Mutating a minibinder against a nuclear transport factor 2 family protein

The binder covers a mostly helical patch on a nuclear transport factor 2 family protein from Pseudomonadota, where an exposed isoleucine lies among charged and polar side chains. All structures and binding outcomes here are computational predictions rather than experimental measurements.

Target sequence: MQNLPPVLVAYFDAANTQNVDAFVACFTPDAQVKDENSIHQGHENIAIWNRGVNKKYNCMHVVKSWDQTNGGADAGVEVSGTFPGSPVNLTFRFTLLDDKISALEIG

Starting binder, 82 residues: GLSPAEAVAELFRRKRREYEGKPRFEVDDTEFYYDLRDLLRENGFPGVTLEFLDEAHDLFFDLLDAGASEEEAVRAALERFR

Modelled complex:
Amino acid sequence: MQNLPPVLVAYFDAANTQNVDAFVACFTPDAQVKDENSIHQGHENIAIWNRGVNKKYNCMHVVKSWDQTNGGADAGVEVSGTFPGSPVNLTFRFTLLDDKISALEIG
Amino acid sequence: GLSPAEAVAELFRRKRREYEGKPRFEVDDTEFYYDLRDLLRENGFPGVTLEFLDEAHDLFFDLLDAGASEEEAVRAALERFR
């Protein structure tokens, strides 16, 4: 199994330390995050979304598995937080462009 | 129609009611921040940042917790950006 791409290591480190600036820096300027039925496009909206998730759920992420895909990576992630039913296993589907995240779908 | 200040005040009043009607973990601030950012930028604050949105939000609710009226809390939040 190859090492997780460095930008995704940075992504989960920023998510786990609630560093909004570092989190956003992992994305291309026009990147899109699709979380549940919501879409957050661009650095500014992604920052607002990440700040809200941090305050609401205080999540920790443990990557359990991942596979390289044709345009990025799919990661199986155990997410724990203050939400009912924690912990939960979710799939993080990353699309990468120029060593940055251009799209993320969580489900 | 509503003036810009009245539109911001209505946005804060709507958010206050949401907090009063729900457990804390069910309240999602993302749409409020999008709406507040857009209103502020349309009304003289083109450089508003996430930090300013946090400050306005927290000031409003801190003032309400201290006994201020909604009108006073909205005015104080808006003056922070002037």

At the outset, the binder's Tyr33, Tyr34 and Leu50 gather around target Ile48. Tyr34 also hydrogen-bonds to target His40 and the backbone of target Asn45. The binder's Arg37 and Arg41 form salt bridges with target Glu44, its Asp54 pairs with target Arg51, and its Phe25 makes a backbone hydrogen bond to target Lys56. Each candidate is made from, and compared with, the best design so far, called the parent. Residues belong to the binder unless marked as the target's.

Candidate 1. Leu53 to Ile, in helix 3, is disfavored by the calculation. The leucine only grazes target Ile48, yet with isoleucine no reliable binding pose emerges. So faint a contact explains little, though isoleucine branches closer to the backbone and may fit the helix less comfortably. The starting design remains the parent.

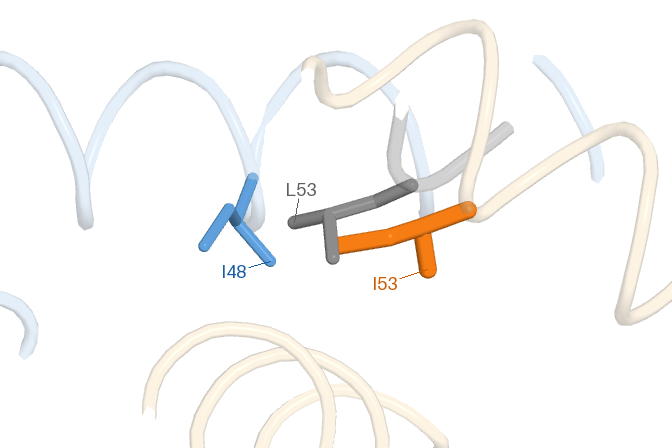
Leu53 to Ile beside target Ile48, with the old side chain gray, the new one orange and target residues blue. Each close-up shows one of several predicted models, with close polar atoms joined by dashes; a bond that most other predictions lack is treated as absent in the text.

Candidate 2. Arg16 to Phe in helix 1 and His57 to Phe in helix 3 are together predicted to be advantageous. Position 16 has no lasting target contact before or after. His57 has none either, but Phe57 lies against target Lys55, whose long hydrocarbon stem suits a nonpolar ring. Asp29 also settles against target Gly52 and Lys56, while Leu50 leaves target Ala47. The new ring contact is a plausible cause, though untested alone. Both mutations enter the parent.

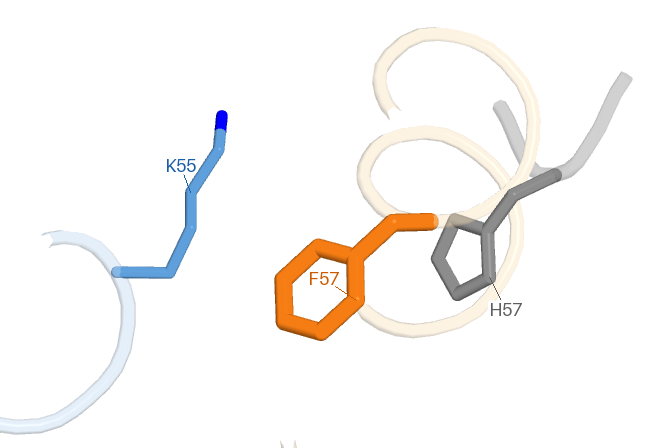
His57 to Phe with target Lys55.

Candidate 3. Asp29 to Glu and Arg37 to Tyr in helix 2, with Phe57 to Trp, are far inferior by the score. The complex cannot be modelled with confidence. In the parent, Arg37 pairs with target Glu44, hydrogen-bonds to target Asn45 and leans on target Ile48. Uncharged tyrosine cannot keep that salt bridge, but the larger side chains introduced near target Lys55 and Lys56 could also be responsible.

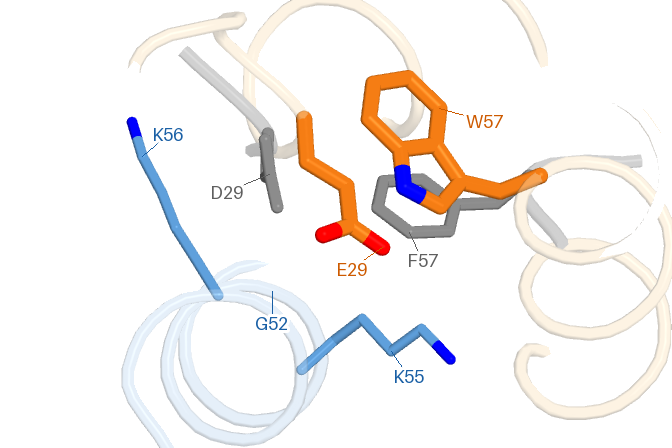
Asp29 to Glu and Phe57 to Trp with target Gly52, Lys55 and Lys56.

Candidate 4. Leu11 to Val, in helix 1, is predicted to be severely damaging. No dependable pose is found, although Leu11 has no regular contact with the target. The interface offers no explanation; a shorter, branched side chain may disturb the binder's own fold.

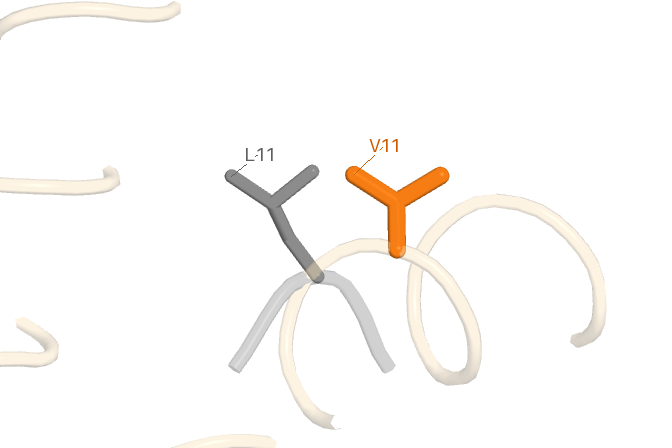
Leu11 to Val, with no target residue near enough to draw.

Candidate 5. The calculation strongly disfavors Phe25 to Trp, in the loop before helix 2. In this parent, Phe25 rests against target Thr82, Phe83 and Pro84 and makes its backbone hydrogen bond to target Lys56. With tryptophan, the binder's placement becomes uncertain. The double ring may be too bulky to lie there while the backbone holds its bond.

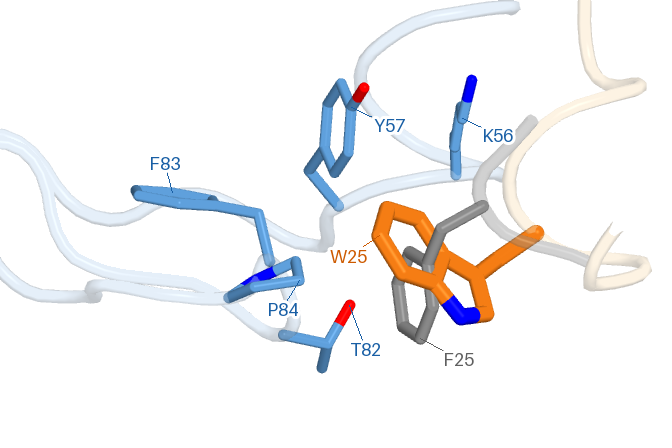
Phe25 to Trp, overlaid on the parent's pose, with target Lys56, Tyr57, Thr82, Phe83 and Pro84.

Candidate 6. Thr30 to Val and Arg37 to Met in helix 2, plus Asp58 to Thr in helix 3, prove far inferior by the score. No trustworthy pose results. Valine is close in shape to Thr30, which touches target Ile48 and Trp49. The other mutations remove the charges behind two salt bridges, Arg37 with target Glu44 and Asp58 with target Lys55. Those losses are the likelier cause, though the three effects cannot be separated.

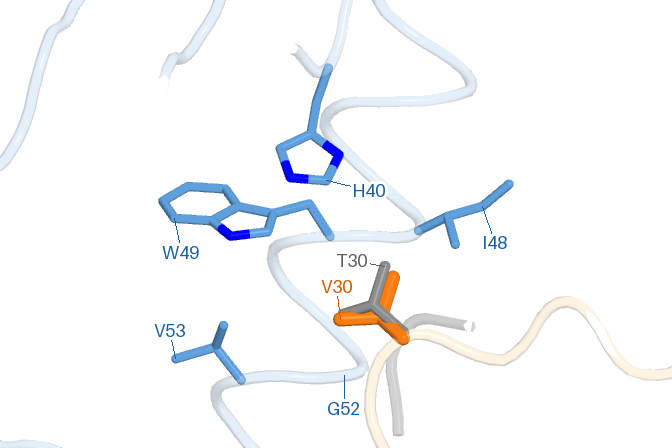
Thr30 to Val with target His40, Ile48, Trp49, Gly52 and Val53.

Candidate 7. Phe12 to Ala in helix 1, Asp29 to Tyr in helix 2 and Arg75 to Glu in helix 4 are favored by the calculation. Positions 12 and 75 make no persistent target contact in either form. Tyr29 keeps the aspartate's contacts with target Gly52 and Lys56 and adds target Lys55. Glycine leaves room for a flat ring, and lysine stems can flank it. That may explain the gain, although the distant mutations could contribute. All three are carried forward.

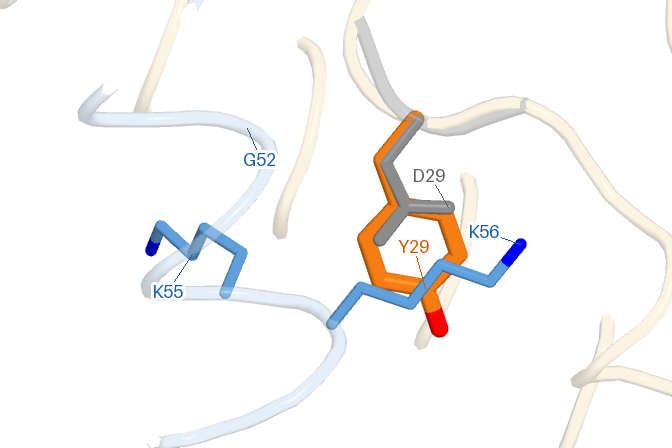
Asp29 to Tyr with target Gly52, Lys55 and Lys56.

Candidate 8. Tyr33 to Ile with Arg41 to Met, both in helix 2, is predicted to be damaging. Tyr33 spans target Ile48 and Arg51, whereas isoleucine reaches only the former. Met41 gives up the salt bridge to target Glu44. Other contacts shift too: Tyr29 gains target Ile48 and Arg51 but loses target Lys56, and Val27 loses its backbone hydrogen bond to that lysine. Leu50 gains target Glu44, while Asp54 stops packing against target Arg51. The new contacts apparently do not repay the losses, and the parent stands.

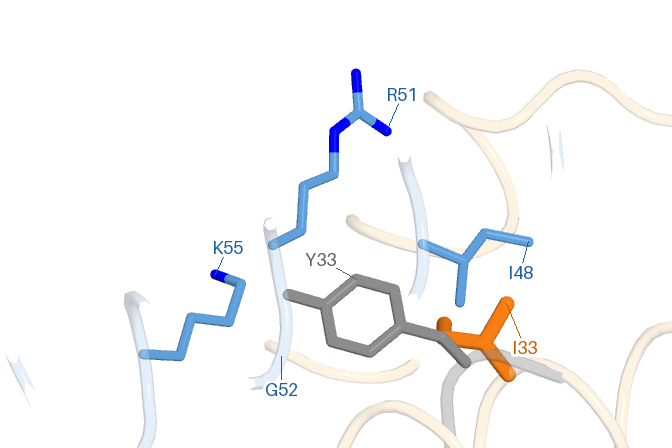
Tyr33 to Ile with target Ile48, Arg51, Gly52 and Lys55.

Candidate 9. Ala73 to Leu, in helix 4, is superior by the score. Neither residue holds a contact with the target, so the interface does not account for the result. Leucine might fill space between the binder's helices, but that is conjecture. This candidate becomes the parent.

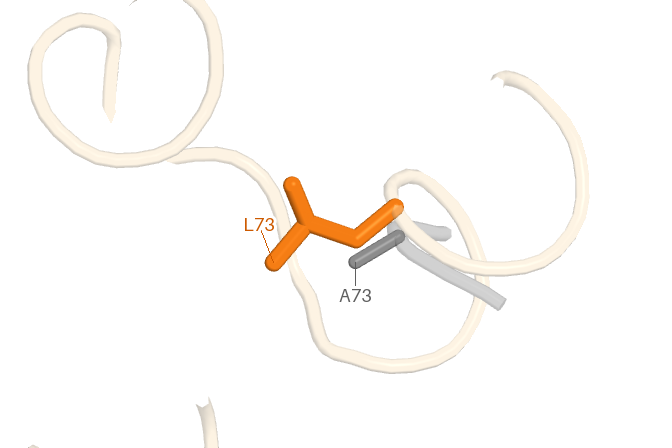
Ala73 to Leu, with no target residue within drawing range.

Candidate 10. Tyr29 to Trp and Tyr34 to His, both in helix 2, are heavily disfavored by the calculation. The model gives no firm pose. Tyr34 normally packs against target His40, Asn45 and Ile48 and hydrogen-bonds to the first two. Histidine can form hydrogen bonds but may be too short to make these. Tryptophan could also crowd the space over target Gly52.

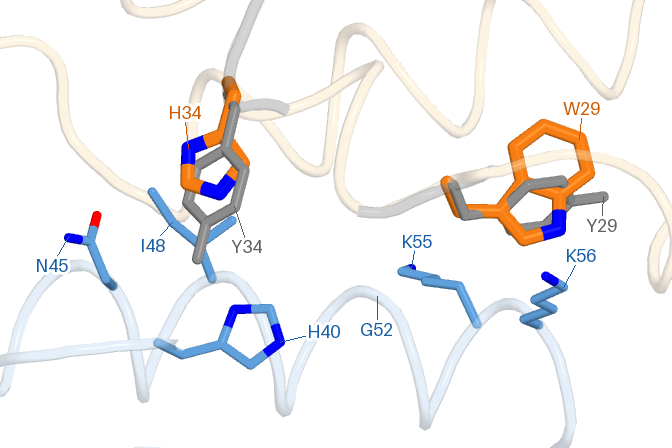
Tyr34 to His and Tyr29 to Trp with target His40, Asn45, Ile48, Gly52, Lys55 and Lys56.

Candidate 11. The combination of Tyr29 to Lys, Tyr34 to Phe and Phe57 to Tyr is predicted to be very damaging. The binding mode is left unresolved. Phe34 keeps the ring but lacks the hydroxyl that tyrosine uses for hydrogen bonding. Lys29 brings positive charge to a position beside target Lys55 and Lys56, and Tyr57 adds a polar group to the ring that meets target Lys55. Any of these could contribute.

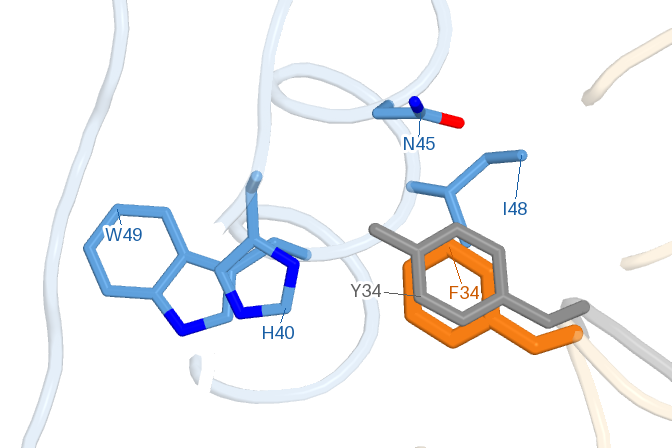
Tyr34 to Phe with target His40, Asn45, Ile48 and Trp49.

Candidate 12. Arg41 to Tyr in helix 2 and Leu50 to Tyr in helix 3 give a design far inferior by the score. Tyr50 retains leucine's contact with target Arg51 and adds target Ala47, and Phe25 gains target Pro84. Tyr41, however, loses the salt bridge to target Glu44 and finds no stable replacement. Extra packing seems a poor trade for that charge pair, though the ring at position 50 may carry its own cost.

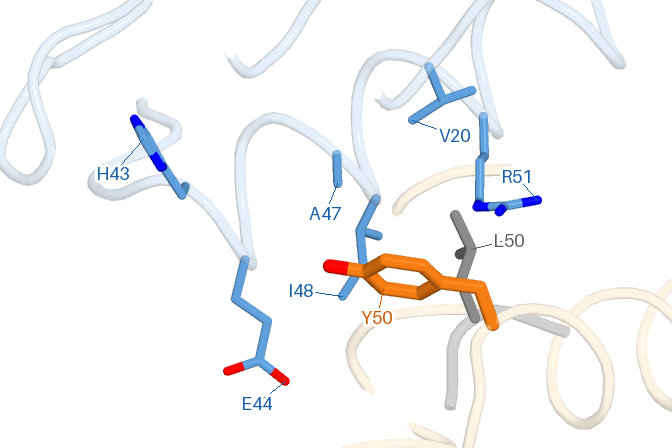
Leu50 to Tyr with target Glu44, Ala47, Ile48, Arg51 and their neighbors.

Candidate 13. Tyr33 to His, Leu50 to Val and Asp54 to Glu are sharply disfavored by the calculation. No convincing pose is obtained. All three original residues touch target Arg51, with Asp54 forming a salt bridge. Histidine and valine shorten two of these side chains, while glutamate keeps the charge but extends it. Together they may spoil the fit around the arginine.

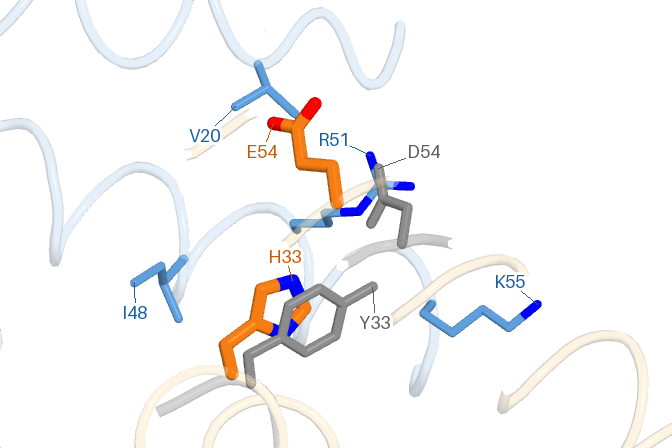
Asp54 to Glu and Tyr33 to His with target Val20, Ile48, Arg51 and Lys55.

Candidate 14. For Arg37 to Glu with Leu50 to Phe, the predicted damage is large. The binder cannot be placed reliably. Glu37 puts a negative charge where arginine paired with target Glu44, probably turning attraction into repulsion. Phe50 also adds bulk next to target Arg51, so the charge reversal may not be the whole story.

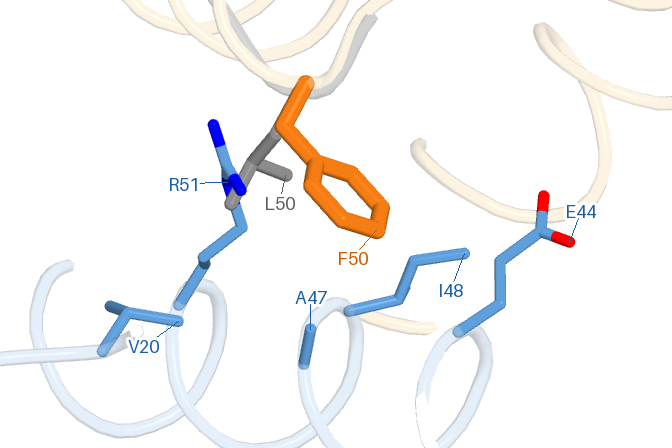
Leu50 to Phe with target Val20, Glu44, Ala47, Ile48 and Arg51.

Candidate 15. Tyr34 to Ala together with Leu53 to Glu is far inferior by the score. Ala34 touches only target Ile48, losing both of tyrosine's hydrogen bonds. Glu53 gains packing and a salt bridge with target Arg51, Thr30 gains target Trp49, and Tyr33 gains target Gly52 and Lys55. Meanwhile Arg37 loses its hydrogen bond to target Asn45, and Asp54 its packing on target Arg51. The added salt bridge appears unable to offset the losses around target His40 and Asn45.

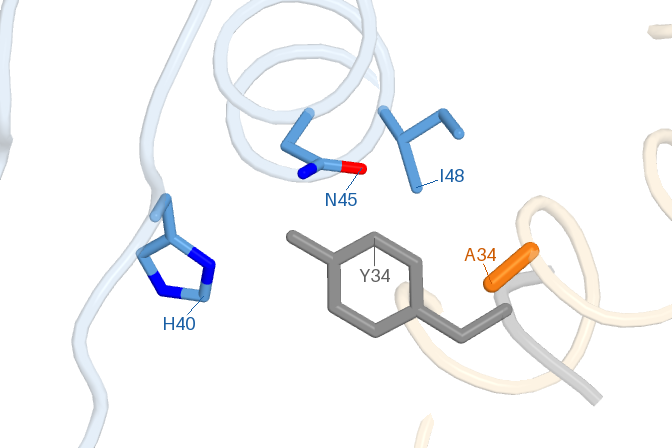
Tyr34 to Ala with target His40, Asn45 and Ile48.

Candidate 16. The calculation strongly disfavors the trio of Phe25 to Asp, Arg37 to Glu and Arg41 to Met. It yields no credible pose. Both arginine partners of target Glu44 are gone, and one is replaced by a like charge, which is a likely cause. Asp25 could in principle keep the backbone bond to target Lys56, but losing the ring may alter the loop.

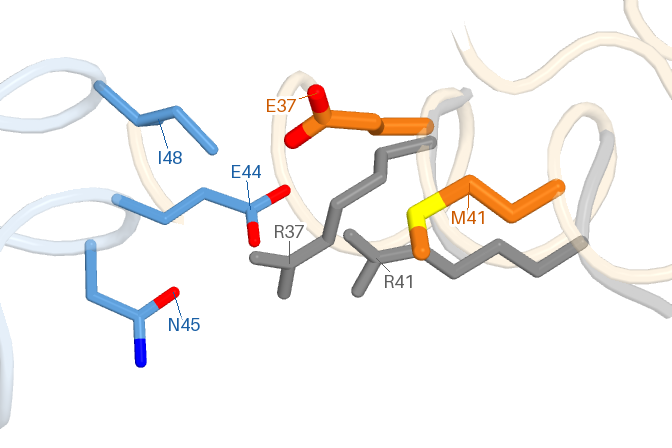
Arg37 to Glu and Arg41 to Met with target Glu44, Asn45 and Ile48.

Candidate 17. Arg24 to Tyr in the loop, paired with Arg41 to Glu, is predicted to be highly damaging. Arg24 merely brushes target Lys56, whereas Tyr24 packs against target Tyr57 and hydrogen-bonds to the backbone of target Thr82. Phe25 also gains target Pro84. Glu41, though, sits close to target Glu44, and replacing a salt bridge with repulsion plausibly outweighs the loop's new contacts.

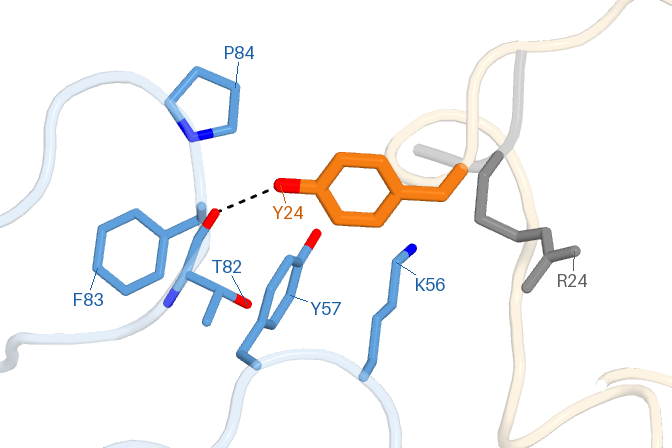
Arg24 to Tyr with target Lys56, Tyr57, Thr82, Phe83 and Pro84.

Candidate 18. Tyr34 to Trp is far inferior by the score. Tryptophan still packs against target His40 and Ile48, but both hydrogen bonds and the contact with target Asn45 disappear. This lone mutation suggests that an aromatic ring is not enough here. A precisely placed hydroxyl seems to matter, consistent with the results for candidates carrying His, Phe or Ala at this position.

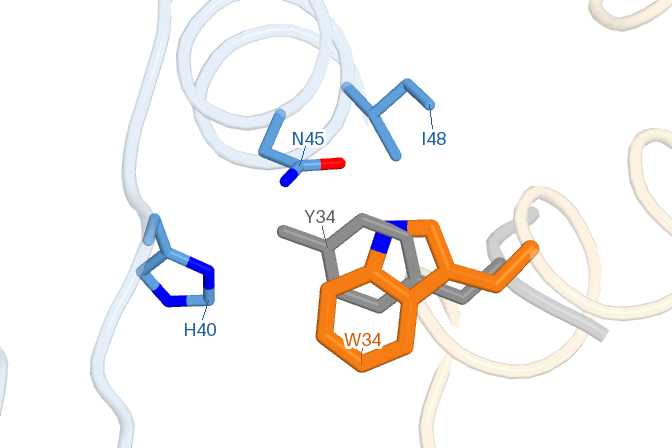
Tyr34 to Trp with target His40, Asn45 and Ile48.

The best design overall is candidate 9, which the calculation favors over the start by a wide margin and models with a confident interface. It carries Phe12 to Ala, Arg16 to Phe, Asp29 to Tyr, His57 to Phe, Ala73 to Leu and Arg75 to Glu.

Final binder: GLSPAEAVAELARRKFREYEGKPRFEVDYTEFYYDLRDLLRENGFPGVTLEFLDEAFDLFFDLLDAGASEEELVEAALERFR

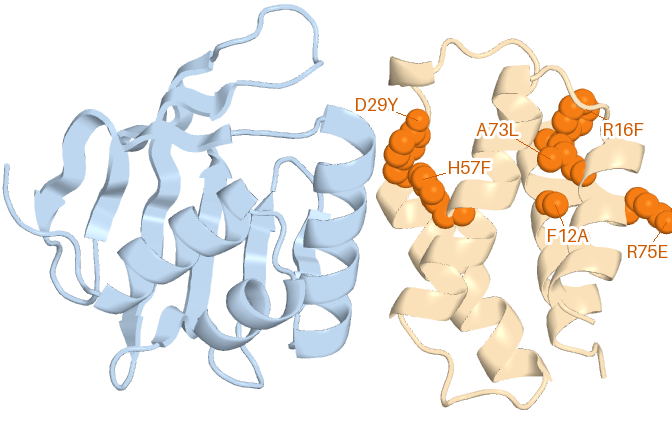
The final complex, with the target pale blue, the binder pale orange and side chains that differ from the start as orange spheres.

For this target, the predictions favor a binder that covers target Ile48 and answers the polar groups around it. Tyrosine at position 34 has the clearest support, linking target His40 and Asn45, while Thr30 and Tyr33 help cover the isoleucine. Arginines at 37 and 41 suit target Glu44. Every candidate that replaces either is disfavored, although neither is mutated alone. Target Arg51 is met by Tyr33, the medium-sized Leu50 and the acidic Asp54.

Around target Gly52, Lys55 and Lys56, the favored designs carry rings, tyrosine at 29 and phenylalanine at 57, each introduced alongside other mutations. Asp58 supplies a countercharge for target Lys55, and the backbones of Phe25 and Val27 hold target Lys56.

The predictions argue against tryptophan at 25 or 34, acidic residues facing target Glu44, and giving up established hydrogen bonds or salt bridges for extra packing. They also favor keeping leucine at 11 and 53 and adopting it at 73, so side chains with little or no target contact deserve attention too.